# Recognition of dihydroneopterin aldolase by a helical minibinder

The target was dihydroneopterin aldolase from Nisaea, an enzyme of folate biosynthesis. The site was a largely helical surface bordered by loops, where a methionine and several small residues lay among charged side chains. All structures and binding outcomes here were computed predictions, and none was measured.

Target sequence, possibly a single domain of the enzyme: MARDRIGDNVTSLDVVRESAANPERQPSYTVKIRDLVLNMFIGVHEFEKAKPQRVKVSVELTLDYPEEGIGNHYSRVFCYETFIGRIRMIAEAGHVLLVEGFAERICDLAFDDRRIRAVKVEVEKLDIFSDAAGVGTLIEKFRPQD

Starting sequence of the 90-residue binder: GIDYRKLLLKLLKRLAKKATPRQKRFIKLLQKFLKQIDPENLTEKVIEDVFQVLVQAFPDNEEVYEKFINFYIEVGQYQKAYDVYKKANQ

The binder faced the site with its second and third helices and the loop between them. Its Leu29, Leu30, Phe33, Val50 and Val53 gathered around target Met89, with target Arg86 and Asp112 toward one side and Glu92 and Ala93 toward the other. Each variant was made from, and compared with, the working design, meaning the best design up to that point.

## The surface from target Phe41 to Met89

With R22K, the modelled interface deteriorated. Binder Arg22, in the second helix, had rested against target Phe41, which lysine only grazed. Both side chains are positive, so the difference may have lain in shape: the flat guanidinium group of arginine offers an aromatic ring more surface than the amine of lysine does. The starting design was retained.

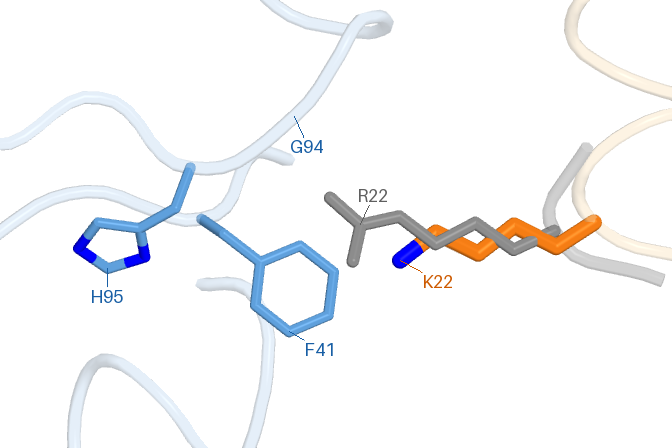
R22K near target Phe41, Gly94 and His95, with the old side chain in gray, the new one in orange and target residues in blue. Throughout, dashed lines are the polar contacts of just the one model drawn; some don't hold up in repeat predictions, and the text doesn't count them.

V53A was computed to be favorable and entered the working design. In the binder's third helix, Val53 had touched target Met89 and Ala93. Alanine kept only the methionine contact, while binder Gln56 gained one with target Gly94. Removing a branched side chain may have let the helix settle more comfortably, and alanine also suits a helical backbone better than valine.

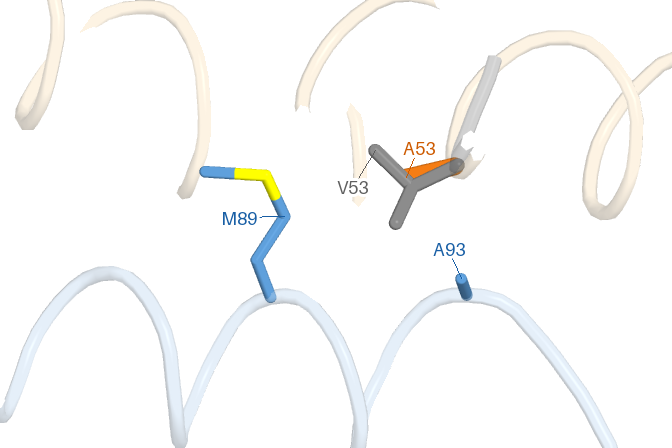
V53A beside target Met89 and Ala93.

## The helical face around target Gly85 and Arg86

The variant L29H+F33K+D49R was far less likely to bind, by the model, and was discarded. Binder Leu29 had lain against target Arg88 and Glu92, binder Phe33 had covered target Thr82, Gly85 and Met89, and binder Asp49 had formed a salt bridge with target Arg86. The binder now sat differently, and none of the new residues held a lasting contact. A charge placed on a nonpolar patch and an arginine facing another arginine were both plausible causes, but their effects could not be separated.

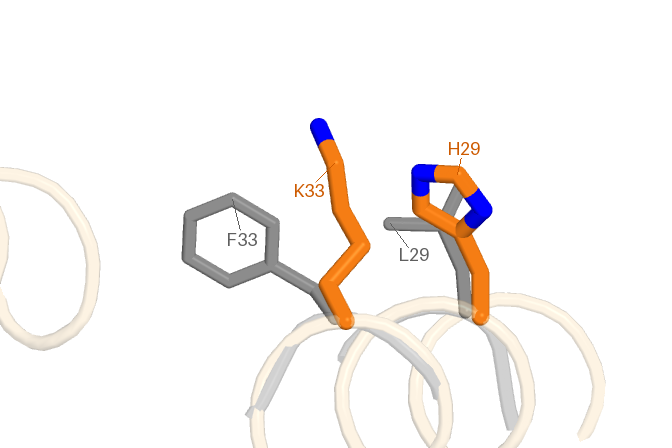
F33K and L29H, with the earlier binder superimposed on the new pose and no target residue near enough to draw.

R22W+V46N was computed to be strongly unfavorable and was not kept. Binder Arg22 had contacted target Phe41, and Val46, in the binder's third helix, had leaned on target Arg86. The variant could not be placed reliably, so its contacts were unknown. Tryptophan may have been too bulky, or asparagine too polar for the hydrocarbon stem of the target arginine.

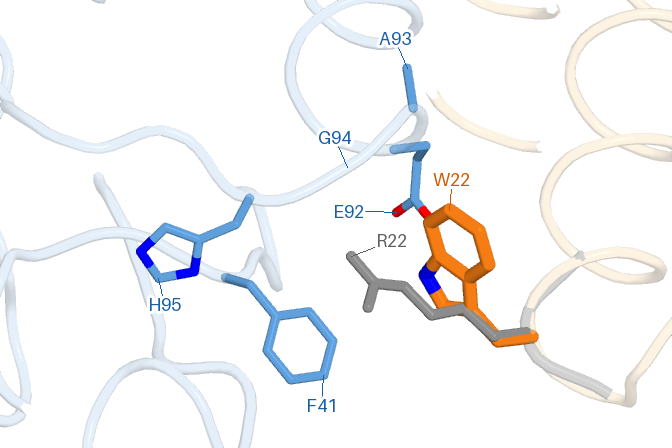
R22W, with the variant overlaid on the earlier pose, near target Phe41, Glu92, Ala93, Gly94 and His95.

The modelled interface deteriorated sharply with F33M+D38E+D49S, which was set aside. The substitutions removed the binder's ring over target Gly85 and its salt bridge to target Arg86, and lengthened a loop residue that had only brushed target Tyr74. No dependable binding arrangement emerged. Flexible methionine may have been a poor replacement for a flat ring, although this variant could not single out a cause.

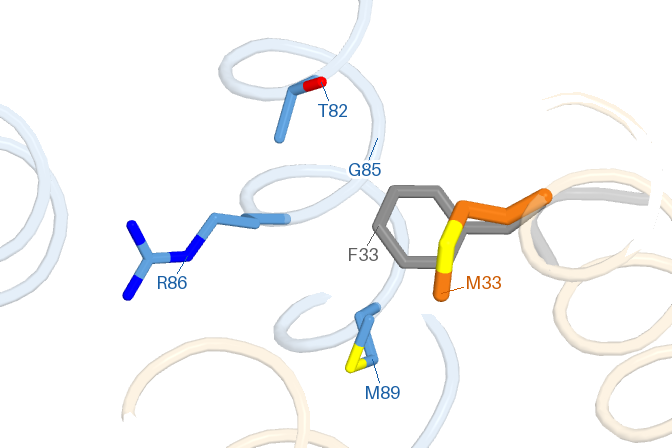
F33M, with the variant overlaid on the earlier pose, beside target Thr82, Gly85, Arg86 and Met89.

By the model, L9F+I37V+D49E made binding much less likely, and it was dropped. Position 9, in the binder's first helix, had no stable target contact in either form, and binder loop position 37 remained at the fringe of target Thr82. Binder Glu49 preserved the salt bridge with target Arg86 but came close to target Asp112. Repulsion between these acids may have contributed, as may changes in the binder's internal packing.

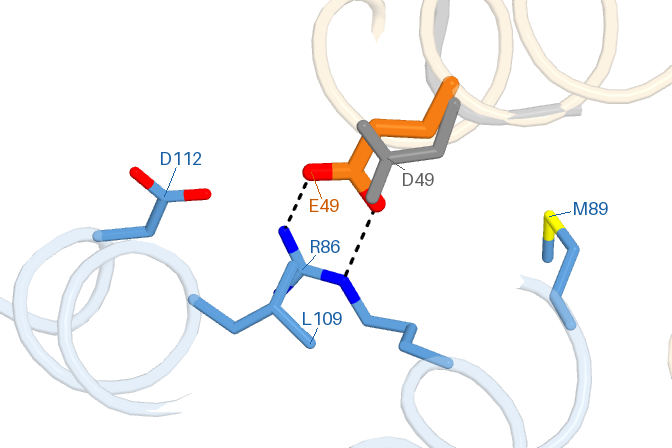
D49E among target Arg86, Met89, Leu109 and Asp112.

For L29W+F33N, the computed effect was highly unfavorable, and the working design stood. Binder Leu29 and Phe33 had together covered the target helix from Thr82 to Glu92, whereas the variant had no well-defined position on the target. Tryptophan demands more room than leucine, and asparagine supplies little of phenylalanine's nonpolar surface, so either could have spoiled the fit.

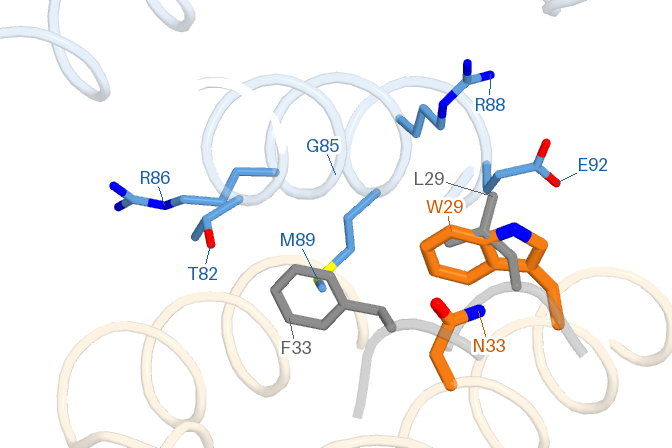
L29W and F33N with target Thr82, Gly85, Arg86, Arg88, Met89 and Glu92.

V46K left the design far less likely to bind, by the model, and was rejected. Binder Val46 had been in contact with target Arg86, but the lysine found no steady partner and the binder adopted another pose. Because this substitution was made alone, the loss could be assigned to it. The probable reason was that a long, positive side chain had replaced a compact, neutral one beside a positive target residue.

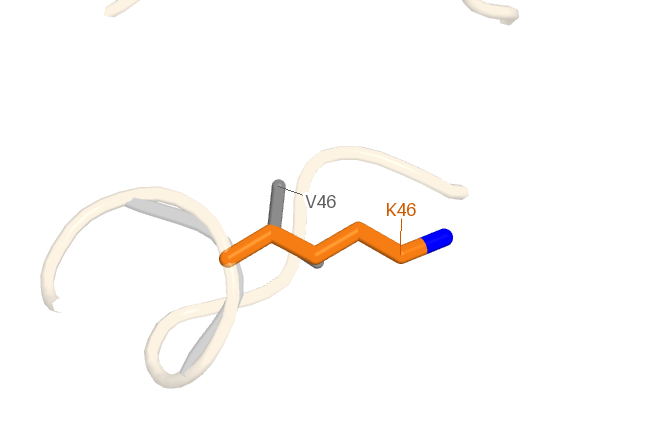
V46K, with the earlier binder superimposed on the new pose and no target residue within drawing range.

With F33L, the modelled interface deteriorated greatly, so phenylalanine stayed. Binder Leu33 still touched target Thr82 and Gly85, but exchanged the contact with Met89 for one with Arg86. Binder Ile37 came to rest on target Thr82, while like charges drew together: binder Lys45 with target Arg86, and binder Asp49 with target Asp112. Hydrophobicity alone was apparently insufficient. Glycine leaves a shallow hollow on a helix, and the ring may have been needed to span it and reach the methionine.

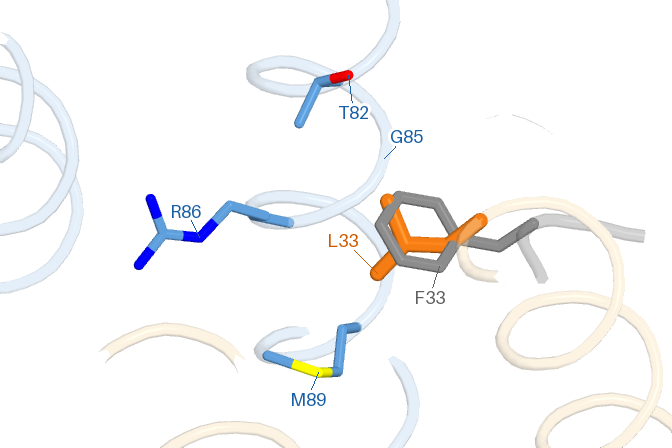
F33L against target Thr82, Gly85, Arg86 and Met89.

## The third helix and its neighbors

D49S+Q56T improved the modelled interface, and both substitutions joined V53A in the working design. Binder Ser49 formed a hydrogen bond to target Arg86 in place of the salt bridge. Binder Thr56 kept the contact with target Ala93 but lost that with Gly94. A neutral hydroxyl may have engaged the arginine without bringing negative charge near target Asp112, although neither substitution was tested alone. D49S had also appeared alongside F33M and D38E, which suggested that the earlier loss depended on those companions.

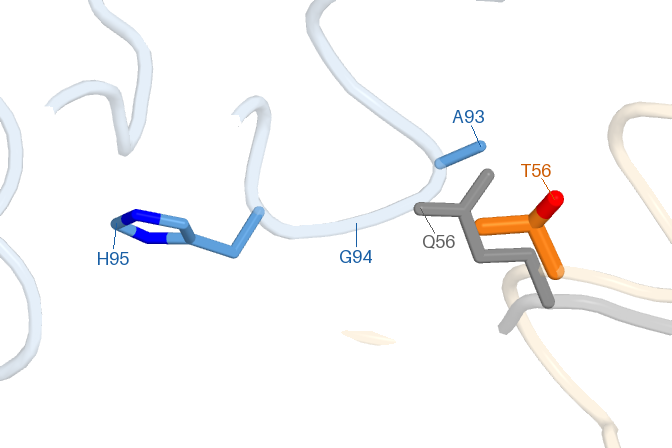
Q56T near target Ala93, Gly94 and His95.

L30F+N41A+S49D was computed to be very unfavorable and was not carried forward. Binder Phe30 touched target Met89, as leucine had. In the binder's loop, Asn41 had rested on target Cys79, whereas alanine only skimmed target Thr82. Binder Asp49 recovered the salt bridge to target Arg86 but lay near target Asp112. That again suggested a cost for an acid here, though the lost loop contact or the larger ring could also have mattered.

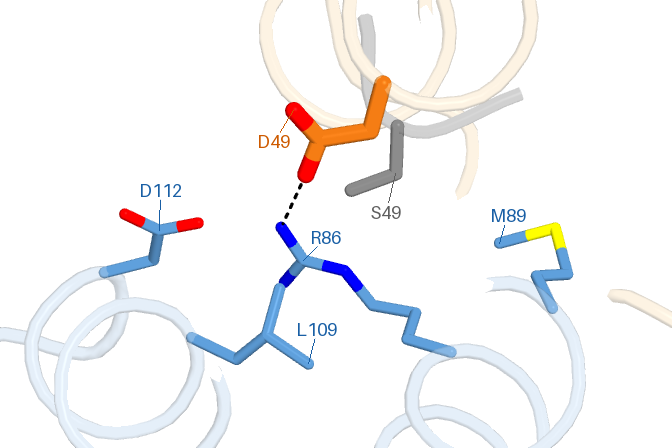
S49D among target Arg86, Met89, Leu109 and Asp112.

Binding became far less likely, by the model, with R22E+K45E+T56N, and the variant was discarded. Binder Arg22 had touched target Phe41, and binder Thr56 had touched target Ala93. Binder Lys45 had lain against target Asp112 and shared a backbone hydrogen bond with target Arg86. All these contacts vanished as the binder moved. The charge reversals were reasonable suspects, particularly the one that would have set a glutamate beside the target aspartate.

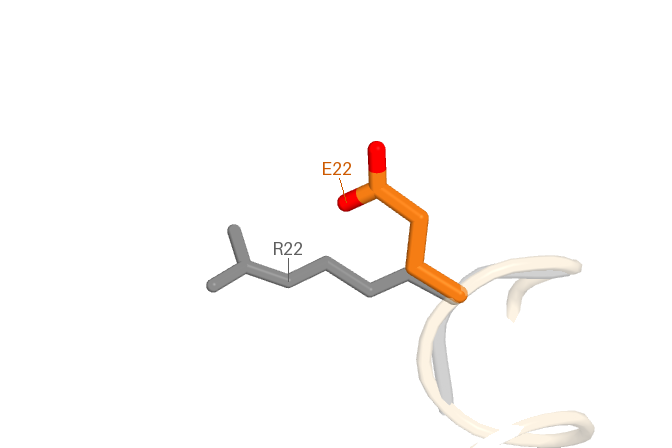
R22E, with the earlier binder overlaid on the new pose and no target residue close enough to show.

## The patch around target Met89, Glu92 and Ala93

The modelled interface deteriorated severely with F26Y+A57F, leaving the working design unchanged. Phe26, in the binder's second helix, had contacted target Met89, Glu92 and Ala93, and Ala57, in its third, had also met target Ala93. In the altered pose, neither replacement stayed in touch with the target. Both added bulk around the same target alanine, so crowding was a possible explanation.

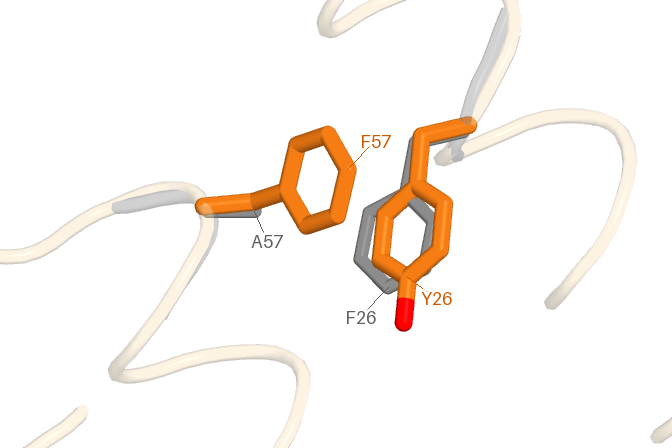
F26Y and A57F, with the earlier binder superimposed on the new pose and no target residue near enough to draw.

L29M+V50K proved strongly unfavorable in the computation and was dropped. Binder Leu29 had lain along target Arg88 and Glu92, and binder Val50 against target Met89. The binder shifted, and both positions lost their partners. Methionine is usually a mild replacement for leucine, while burying lysine against a nonpolar side chain is costly. V50K was thus the likelier cause on chemical grounds, though it was not isolated.

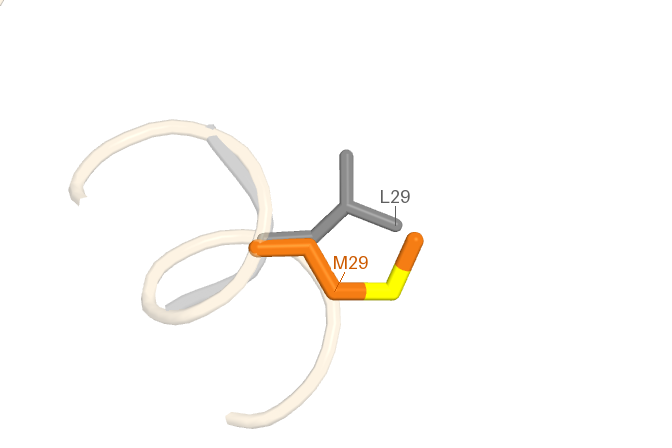
L29M, with the earlier binder overlaid on the new pose and no target residue within drawing range.

The variant F26W+I37V was much less likely to bind, by the model, and was set aside. The binder changed position, and its Trp26 kept none of phenylalanine's contacts with target Met89, Glu92 and Ala93. Binder position 37 also lost its marginal contact with target Thr82. The indole may have been too large for this patch, but I37V had appeared only in variants that fared badly and could not be cleared.

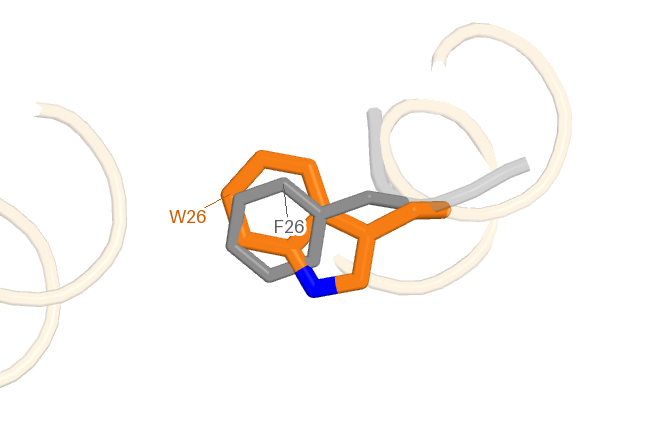
F26W, with the earlier binder superimposed on the new pose and no target residue close enough to show.

With F26L+N70A+K86Q, the modelled interface improved, and all three substitutions were adopted. Binder Leu26 retained target Glu92 and Ala93 but no longer reached Met89. Binder Leu29 picked up that methionine, and binder Arg25 came against target Glu92. Binder positions 70 and 86, in the fourth and fifth helices, had no persistent target contact before or after. The smaller residue at position 26 may have let its neighbors approach, although the other substitutions could have acted through the binder's fold.

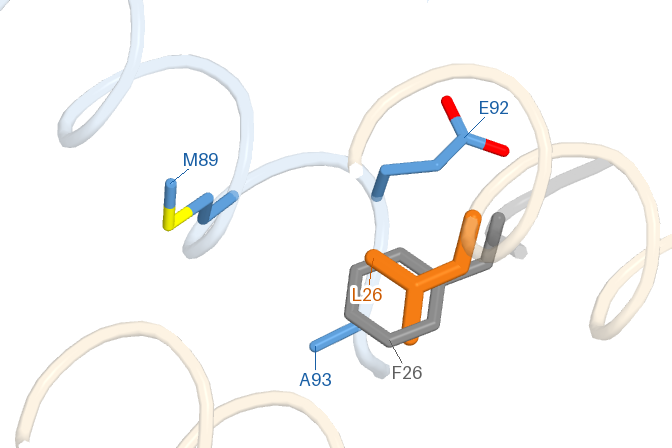
F26L beside target Met89, Glu92 and Ala93.

## The interface as a whole

The best design combined F26L+D49S+V53A+Q56T+N70A+K86Q. By the model, it was far more likely to bind than the starting design, and its interface was predicted with confidence.

Final binder sequence: GIDYRKLLLKLLKRLAKKATPRQKRLIKLLQKFLKQIDPENLTEKVIESVFQALVTAFPDNEEVYEKFIAFYIEVGQYQKAYDVYQKANQ

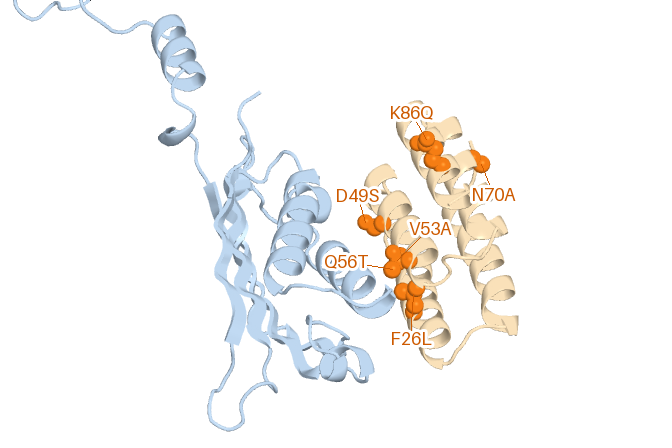
The whole final complex, with the target in pale blue, the binder in pale orange and side chains that differ from the start as orange spheres.

The predictions favored a nonpolar cluster around target Met89, supplied by binder Leu29, Leu30, Phe33 and Val50. The evidence was clearest for the ring at position 33, which even leucine did not replace. Near target Ala93 they favored modest side chains: leucine at binder position 26, threonine at 56, and alanine at 53 and 57.

At the rim, the favored design placed binder Arg22 against target Phe41 and Gly94, binder Arg25 in a salt bridge with target Glu92, and binder Asn41 on target Cys79. It met target Arg86 and Asp112 with lysine at position 45 and a neutral hydrogen-bonding serine at 49, and kept valine at 46.

Single substitutions argued against lysine at binder positions 22 and 46. More tentatively, since the evidence came from combined substitutions, the predictions disfavored polar or charged residues in the nonpolar cluster, added bulk around target Ala93, and acids near target Asp112, even those able to form a salt bridge with target Arg86.